Substitutions in an antibody Fv against an Aliarcobacter MarR-type protein

The target is an HTH marR-type domain-containing protein from Aliarcobacter. The site is a helical surface that mixes aromatic side chains with acidic and basic patches.

Target sequence: METKKISICHCTNMRQISRKITNIYDEFLKPSNLNVTQYSLLSNLKRVQPIKMNDFSKVVKLDRTTLVRNLKPLINLSLIEIKSIDKSKAQLLELSQKGIELQNEGYKYWQKAQEYIEQTINHAELEIFYTIVKKMESLEIPKERN

Starting Fv: VH: QVQLQESGPGLVKPSETLSLTCTVSGFLDLYFDYHWVRQAPGKGLEWLGVIDDLEVTDYNTPFTSRLTISVDTSKNQFSLKLSSVTAADTAVYYCARRFSTPIDHWGQGTLVTVSS VL: EIVLTQSPDFQSVTPKEKVTITCRASQSNDLSVHWYQQKPDQSPKLLIKHTSMLFSGIPSRFSGSGSGTDFTLTINSLEAEDAATYYCQQQDDEHSTFGQGTKLEIK

Folding the sequences together gives this model.
């Protein structure tokens, strides 16, 4: 196992951690045949369904093109259903029964991933980490001087 | 440390609506889930429901027709309304916060008595 | 829906002895159990998360174990301040379920 160097660049560290955590969660989710992106889509849709495509893109913070691309495998597997609303081309998303069952199964593996992280990072450290995440989410792209 | 505090009337008449508010110290952060749990005198804990980071609610099955949980982020509060109460709804009501999977913080609890 | 059944409902215990409380889920869901302590006239407090992980500030005499449908909370050397009611809990997505409670009193 290769030990990664900690960079002095904050952006590099966050990107590397994001990739590593994604790989860990994908591994835990393998028995459900979902990756963490797919699990997240099913989980969010379960909470907010029925929902229009444009509204769902806002919930999951993906542009419409990326969302459509990510949904396609789930629709092909009959986990997500799309219903057209009249002639407006608006699309209404919801889980199929198979999608609900798979999300319920995936939650158990997702919980194991949460527990695995928490074996290394204690509760107080996690609260500090989420404080840092909130501060970073509040950052804005600096406005240039006129 | 986060602190949660329940408030509301301690006495409610039968058939009326029980209304409680939980104030979260500092910031009500919707990153967490917020729960209501009650405990009848001498009895165990009974989960009522939750409101999550998308303001989506989930209620315990016996309460789905009577229970409403809502949030007001501008006041750092979330609320419980339980309609059509009876003496069976007499209990200590707790608000609580979930972080990851477990509930990690509980309010002090407030007793609500349903009596004519 | 999953029902959590604790055993015993009540136990009178002697200080310094080992106490075991069980929590049984009505069917296996492969979820962890969390344990809470509630002293008289107080709100519950988290003791054990994720079946076996001791929460911050909780004495090491407390431990948890189990899997599937059967979970245990163990107090290895009971102290007087451990007289309380203990609850197990499962979190299934956003839905919570509590056991009925186990009350421990000191002899």
């Amino acid at each position: 196992m290769e030990t990664k160097k900690i960079s002095i660049c904050h952006c590099t560290n966050m990107r590397q951690i994001s990739r590593k955590i994604t790989n860990i969660y994908d591994e835990f989710l393998k028995p459900s045949n979902l990756n963490v992106t797919q699990y997240s889509l099913l989980s969010n849709l379960k909470r907010v369904q029925p929902i229009k495509m444009n509204d769902f893109s806002k919930v999951v913070k993906l542009d419409r093109t990326t969302l459509v691309r990510n949904l396609k495998p789930l629709i092909n597997l009959s986990l997500i259903e799309i219903k057209s609303i009249d002639k407006s081309k608006a699309q209404l998303l919801e889980l199929s029964q198979k999608g609900i069952e798979l999300q319920n199964e995936g939650y158990k593996y997702w919980q194991k991933a949460q527990e695995y992280i928490e074996q290394t990072i204690n509760h107080a450290e996690l609260e500090i980490f989420y404080t840092i995440v909130k501060k970073m989410e509040s950052l804005e792209i600096p406005k240039e001087r006129n | 440390q986060v602190q949660l505090q329940e408030s509301g009337p301690g006495l409610v008449k039968p058939s009326e609506t029980l209304s409680l508010t939980c104030t979260v110290s500092g910031f009500l952060d919707l990153y967490f889930d917020y729960h209501w749990v009650r405990q009848a005198p001498g009895k165990g804990l009974e989960w009522l429901g939750v409101i999550d980071d998308l303001e989506v609610t989930d209620y315990n099955t016996p309460f789905t027709s009577r229970l409403t949980i809502s949030v007001d982020t501008s006041k750092n509060q979330f609320s419980l309304k339980l309609s059509s109460v009876t003496a069976a709804d007499t209990a200590v009501y707790y608000c609580a916060r979930r972080f990851s999977t477990p509930i990690d913080h509980w309010g002090q609890g407030t007793l609500v008595t349903v009596s004519s | 829906e999953i029902v959590l059944t604790q055993s015993p409902d009540f136990q009178s215990v002697t200080p310094k002895e080992k106490v075991t409380i069980t929590c049984r889920a009505s069917q296996s869901n492969d979820l962890s159990v969390h344990w809470y302590q509630q002293k008289p006239d107080q709100s519950p407090k988290l003791l054990i998360k994720h079946t076996s992980m001791l929460f911050s500030g909780i004495p090491s005499r407390f431990s948890g174990s189990g899997s599937g449908t059967d979970f245990t909370l163990t107090i290895n050397s009971l102290e007087a301040e451990d007289a309380a009611t203990y609850y197990c809990q499962q979190q299934d997505d956003e839905h919570s379920t509590f056991g009925q409670g186990t009350k421990l009193e000191i002899k």

Every structure and binding outcome here is predicted, not measured. Binder residues carry H: or L: for the heavy or light chain, and residues without a prefix belong to the target. Numbering is sequential along each chain, with no antibody scheme applied. Each variant is made from, and compared with, the best design so far, called the incumbent.

1. L:p.Phe55Asn replaces a CDR-L2 ring that rests against His123. The variant is predicted to engage the target far less strongly than the incumbent and is dropped. Asparagine finds no steady contact, and the hydrogen bond from L:Lys49 to His123 disappears, as does packing by L:Met53 against Glu118 and by H:Tyr31 against Tyr130. A short polar side chain probably cannot cover the histidine as the ring does.

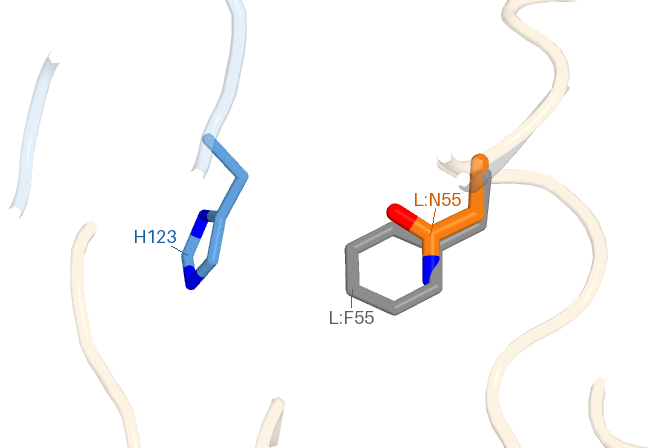
L:p.Phe55Asn beside His123, with the old side chain gray, the new one orange and target residues blue. In every panel, a dashed line is a polar contact in that particular model; the text goes by what most predictions agree on, which may be fewer bonds.

2. L:p.Asp92Phe changes a CDR-L3 aspartate that only grazes Tyr107. Predicted affinity improves, and this variant becomes the incumbent. Phenylalanine lies against Asn104 and Tyr107, while elsewhere H:Phe27 reaches Lys134, H:Thr101 meets Gln111 and L:Asp93 bonds to Gln103. The likely reason is that a ring can bury tyrosine surface that a small, water-seeking carboxylate leaves open.

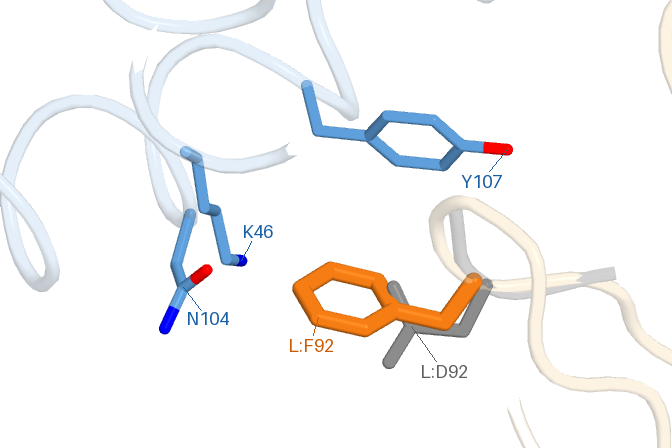
L:p.Asp92Phe with target residues Lys46, Asn104 and Tyr107.

3. L:p.Asp93His alters the next residue, which forms a salt bridge with Lys46, hydrogen-bonds to Gln103, and meets Tyr107 through packing and a backbone hydrogen bond. The bottom line is that predicted binding is about the same, so aspartate stays. Histidine keeps the Tyr107 contacts and hydrogen-bonds to Lys46 and Asn104, apparently a fair exchange for the salt bridge and the Gln103 bond.

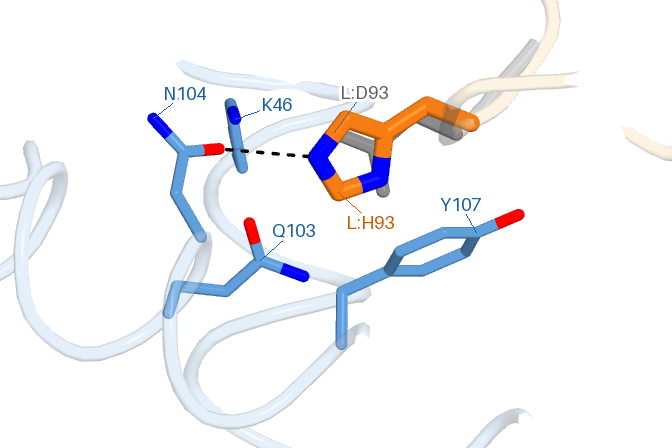
L:p.Asp93His among Lys46, Gln103, Asn104 and Tyr107.

4. H:p.Pro102Tyr replaces a CDR-H3 proline with no lasting target contact. The modelled grip tightens, and the substitution is carried forward. Tyrosine hydrogen-bonds to Glu118 and leans on His123, plausibly because its ring and hydroxyl suit a histidine next to an acid. The loop may also settle better, since H:Ser100 now bonds to Gln114 and H:Thr101 touches Trp110, although L:Asp93 loses its backbone bond to Tyr107.

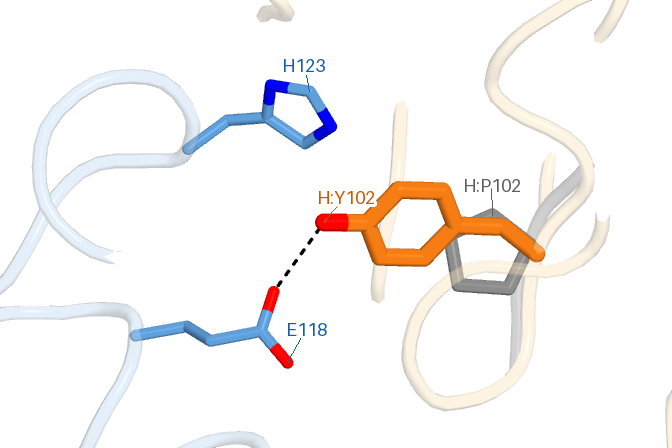
H:p.Pro102Tyr next to Glu118 and His123.

5. L:p.His50Arg changes a CDR-L2 histidine that sits against Glu115 and Glu118 and hydrogen-bonds to the latter. This variant is expected to engage the target less strongly than the incumbent, so histidine remains. Arginine forms a salt bridge with Glu118, bonds to Gln111 and still touches Glu115. However, H:Ser100 loses Gln114, and H:Thr101 loses Trp110 and Gln111. The longer side chain may unsettle CDR-H3 enough to outweigh the matched charge.

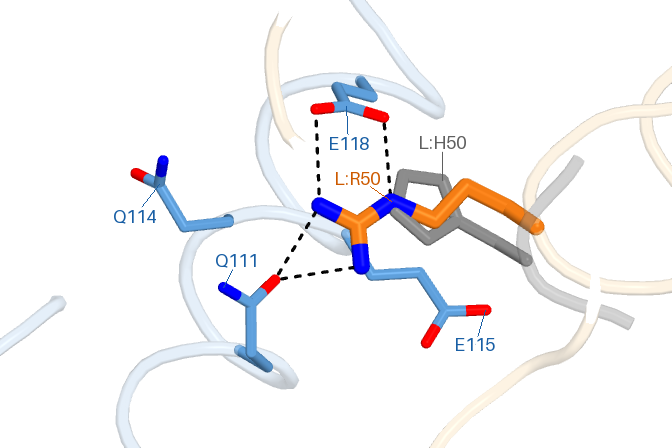
L:p.His50Arg with Gln111, Gln114, Glu115 and Glu118.

6. H:p.Asp33Pro and L:p.Asp93Asn come together. The first aspartate, in CDR-H1, has no steady contact, while the second pairs with Lys46 and bonds to Gln103. Computed affinity improves, and both substitutions enter the incumbent. L:Asn93 gives up the salt bridge but hydrogen-bonds to Gln103 and Asn104 and lies against Tyr107. Proline makes no steady contact either, but may shape its loop, where H:Phe27 gains Lys135 packing and a backbone bond to Lys134, and H:Leu28 reaches Tyr130. Neither substitution can be credited separately.

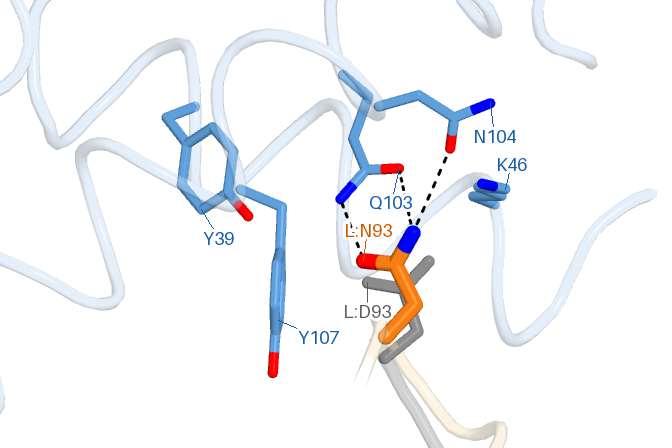
L:p.Asp93Asn with Tyr39, Lys46, Gln103, Asn104 and Tyr107.

7. H:p.Val56Ser puts a hydroxyl where a CDR-H2 valine touches Arg47. On balance, predicted binding is unaffected, and valine stays. Serine keeps the contact and adds a hydrogen bond to the Arg47 backbone, while H:Leu54 picks up Val48. The new bond may do little more than repay the cost of taking the hydroxyl out of water.

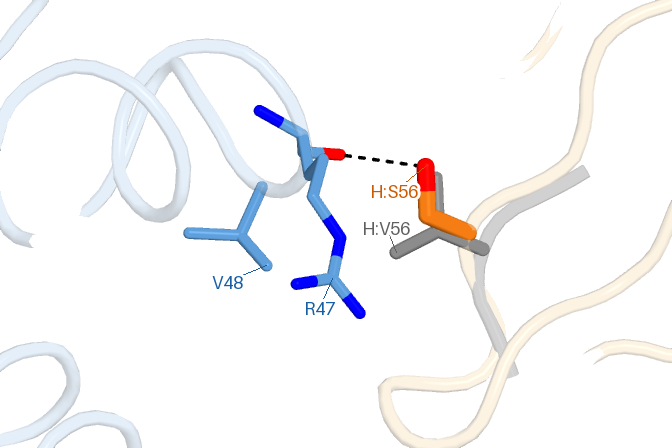
H:p.Val56Ser beside Arg47 and Val48.

8. L:p.Leu31Tyr and L:p.Ser32Thr enlarge adjacent CDR-L1 residues. Leucine lies against Tyr107 and Lys108, and serine hydrogen-bonds to Glu115 and, through its backbone, to Gln111. The predicted grip neither tightens nor loosens, and the pair is set aside. Tyrosine covers the same partners as leucine, while threonine keeps the backbone bond and trades the Glu115 bond for packing. The added bulk seems to reach nothing new.

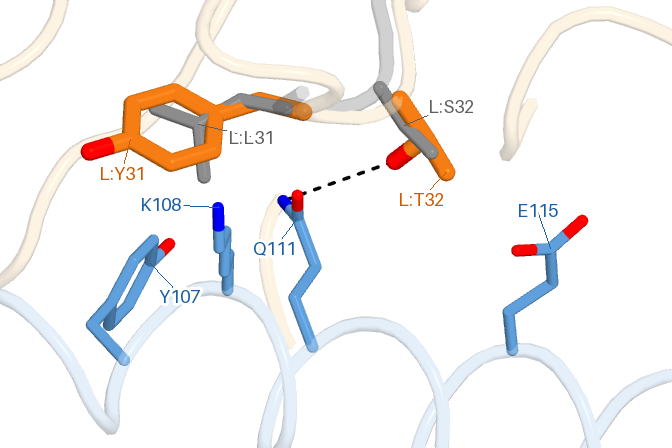
L:p.Leu31Tyr and L:p.Ser32Thr with Tyr107, Lys108, Gln111 and Glu115.

9. L:p.Met53Gln replaces a CDR-L2 methionine lying across Glu115, Glu118 and Gln119. The variant is predicted to engage the target about as strongly as the incumbent, which stands. Glutamine retains Gln119 and hydrogen-bonds to the Glu115 backbone, so a polar contact probably offsets the reduced packing.

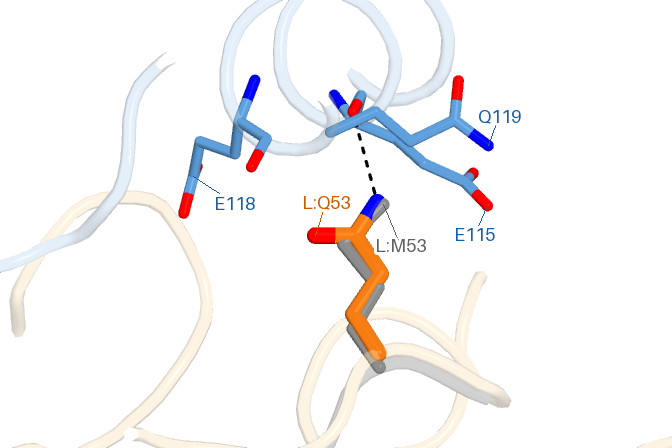
L:p.Met53Gln alongside Glu115, Glu118 and Gln119.

10. H:p.Phe32Arg swaps a CDR-H1 ring that touches Tyr130 for a positive side chain. Expected affinity is essentially unaltered, and phenylalanine is kept. Arginine also lies against Tyr130, although H:Leu28 loses Tyr130 and Lys134. Its long stem and flat guanidinium group can presumably stand in for a ring here.

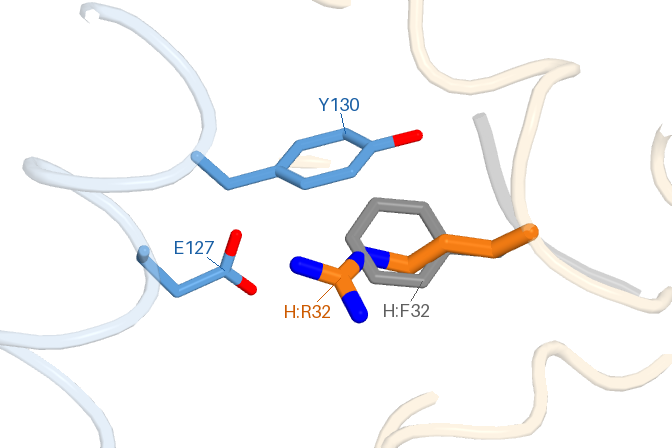
H:p.Phe32Arg near Glu127 and Tyr130.

11. L:p.Asp30Gly is paired with L:p.Met53Gln. The CDR-L1 aspartate forms a salt bridge with Lys108, and the methionine spans Glu115, Glu118 and Gln119. The net result is no clear change in predicted binding, and neither is adopted. Glycine only brushes Lys108, Gln111 and Lys112, glutamine behaves as it does alone, and L:Lys49 gains a bond to the Glu118 backbone. The Lys108 bridge looks dispensable, as surface ion pairs often are.

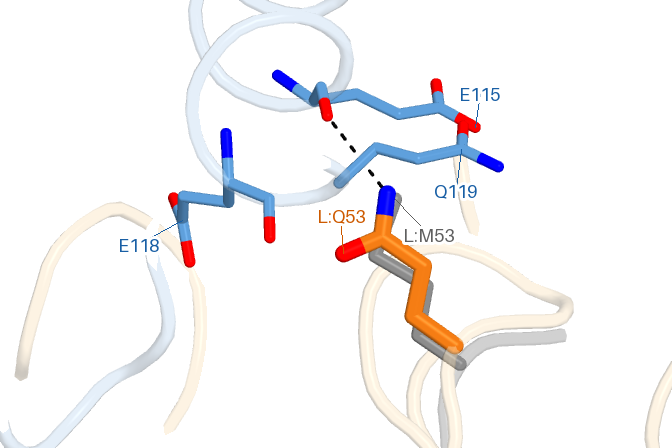
The L:p.Met53Gln substitution with Glu115, Glu118 and Gln119.

12. H:p.Thr101Val exchanges a hydroxyl for a methyl where CDR-H3 meets Trp110 and Gln111. The computed grip is about as firm as before, so threonine stays. Valine touches the same partners, L:Gln91 gains a backbone bond to Gln111, and H:Tyr102 loses His123. The branched shape common to both residues probably matters more than the hydroxyl.

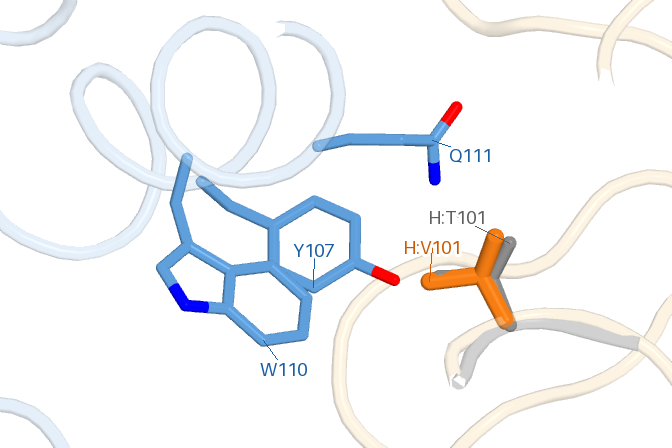
H:p.Thr101Val beside Tyr107, Trp110 and Gln111.

13. H:p.Arg98Gln joins H:p.Thr101Val in CDR-H3. The arginine has no steady target partner, while the threonine touches Trp110 and Gln111. The variant is modelled to bind about as strongly as the incumbent and is not carried forward. Valine again keeps both contacts as H:Tyr102 loses His123. Glutamine finds no partner either, suggesting that charge at this position contributes little.

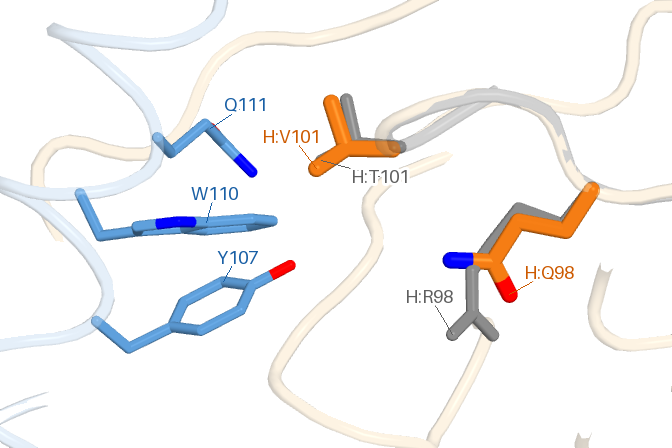
H:p.Thr101Val and H:p.Arg98Gln with Tyr107, Trp110 and Gln111.

14. L:p.Ser32Gly strips the side chain from the serine that bonds to Glu115 and, by its backbone, to Gln111. Predicted affinity stays in the same class, and serine is retained. Glycine loses both bonds and merely skims Gln111, which also parts from H:Thr101. A new hydrogen bond from L:His50 to Gln111 may compensate.

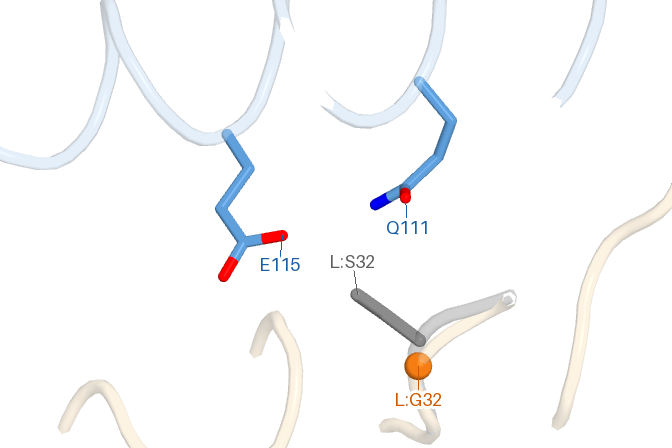
L:p.Ser32Gly next to Gln111 and Glu115.

15. H:p.Thr101Val and L:p.Met53Arg change the threonine on Trp110 and Gln111 and the methionine on Glu115, Glu118 and Gln119. Overall, computed binding is unaffected, and the incumbent stands. Valine repeats its earlier contacts, while arginine touches only Gln119 and forms no salt bridge with either glutamate. Nearby opposite charges evidently need not pair.

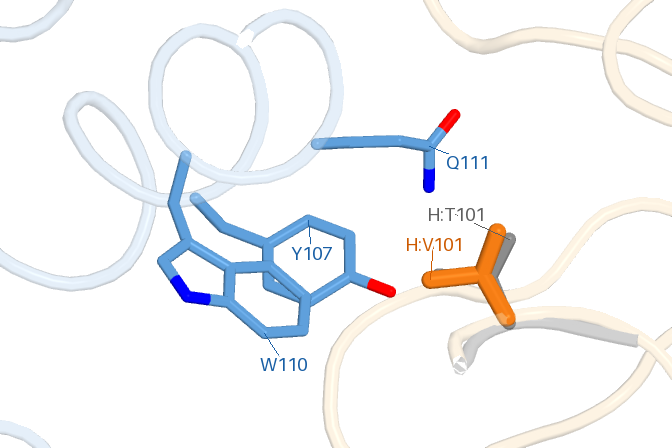
The H:p.Thr101Val substitution with Tyr107, Trp110 and Gln111.

16. H:p.Phe27Leu comes with L:p.Ser32Glu. The CDR-H1 phenylalanine lies across Thr131, Lys134 and Lys135 with a backbone bond to Lys134, and the serine bonds to Gln111 and Glu115. The predicted grip neither tightens nor loosens, and neither substitution is kept. Leucine has no steady contact, and H:Leu28 and H:Phe99 lose packing too. Glutamate keeps the backbone bond and lies against Gln111 and Glu115, bringing like charges close. The contacts do not explain why this costs so little.

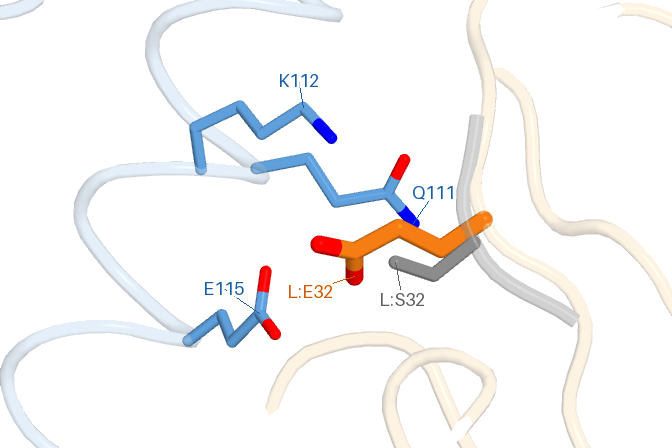
L:p.Ser32Glu among Gln111, Lys112 and Glu115.

17. H:p.Phe32Met replaces the ring on Tyr130 with a flexible hydrophobic chain. The variant is expected to engage the target about as strongly as the incumbent, so phenylalanine remains. Methionine keeps the Tyr130 contact, though H:Phe27 loses Thr131 and Lys135 and H:Leu28 loses Lys134. As with arginine, a side chain long enough to reach the tyrosine appears sufficient.

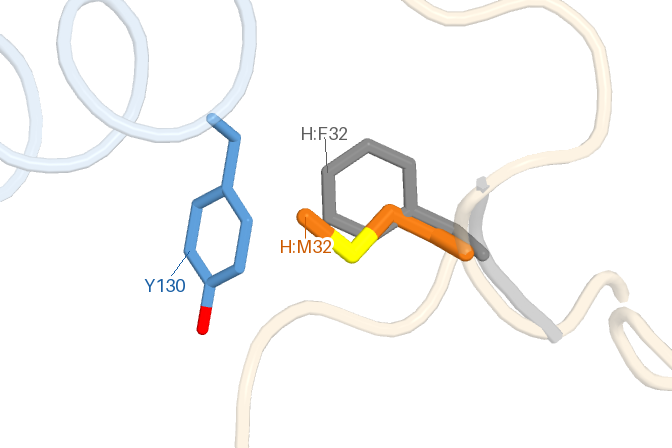
H:p.Phe32Met beside Tyr130.

The best design overall is variant 6, which carries L:p.Asp92Phe, H:p.Pro102Tyr, H:p.Asp33Pro and L:p.Asp93Asn. It is predicted to bind far better than the start, and its interface is modelled with confidence.

Final Fv: VH: QVQLQESGPGLVKPSETLSLTCTVSGFLDLYFPYHWVRQAPGKGLEWLGVIDDLEVTDYNTPFTSRLTISVDTSKNQFSLKLSSVTAADTAVYYCARRFSTYIDHWGQGTLVTVSS VL: EIVLTQSPDFQSVTPKEKVTITCRASQSNDLSVHWYQQKPDQSPKLLIKHTSMLFSGIPSRFSGSGSGTDFTLTINSLEAEDAATYYCQQQFNEHSTFGQGTKLEIK

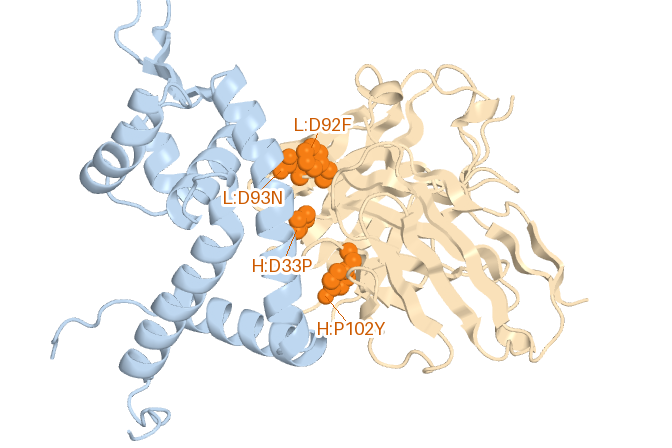
The final complex, with the target pale blue, the binder pale orange and side chains that differ from the start as orange spheres.

The predictions chiefly favor aromatic side chains against the target's own rings: L:Phe55 on His123, L:Phe92 on Tyr107, and H:Tyr102 beside His123 with a hydrogen bond to Glu118. They prefer compact L:His50 to arginine at Glu115 and Glu118. They also favor H:Pro33 and L:Asn93 as a pair, with the neutral amide facing Gln103 and Asn104.

The modelled interface further includes H:Phe99 against His123, Leu126, Glu127 and Tyr130, the acids H:Asp52, H:Asp53 and L:Glu94 around Arg47, and salt bridges from H:Asp29 to Lys134, H:Arg97 to Glu127 and L:Lys49 to Glu118. No variant alters these residues, so their individual worth is untested. There is more evident freedom at H:Phe32, which accepts other long side chains, at H:Thr101, which accepts the similarly branched valine, and at H:Val56, L:Ser32 and L:Met53.

The predictions argue against replacing L:Phe55 with a small polar residue, and against adding arginine merely because the nearby surface is acidic. An extra hydrogen bond alone often brings no predicted gain. What they favor is packing added at underused positions while CDR-H3 stays seated against Trp110, Gln111 and Gln114.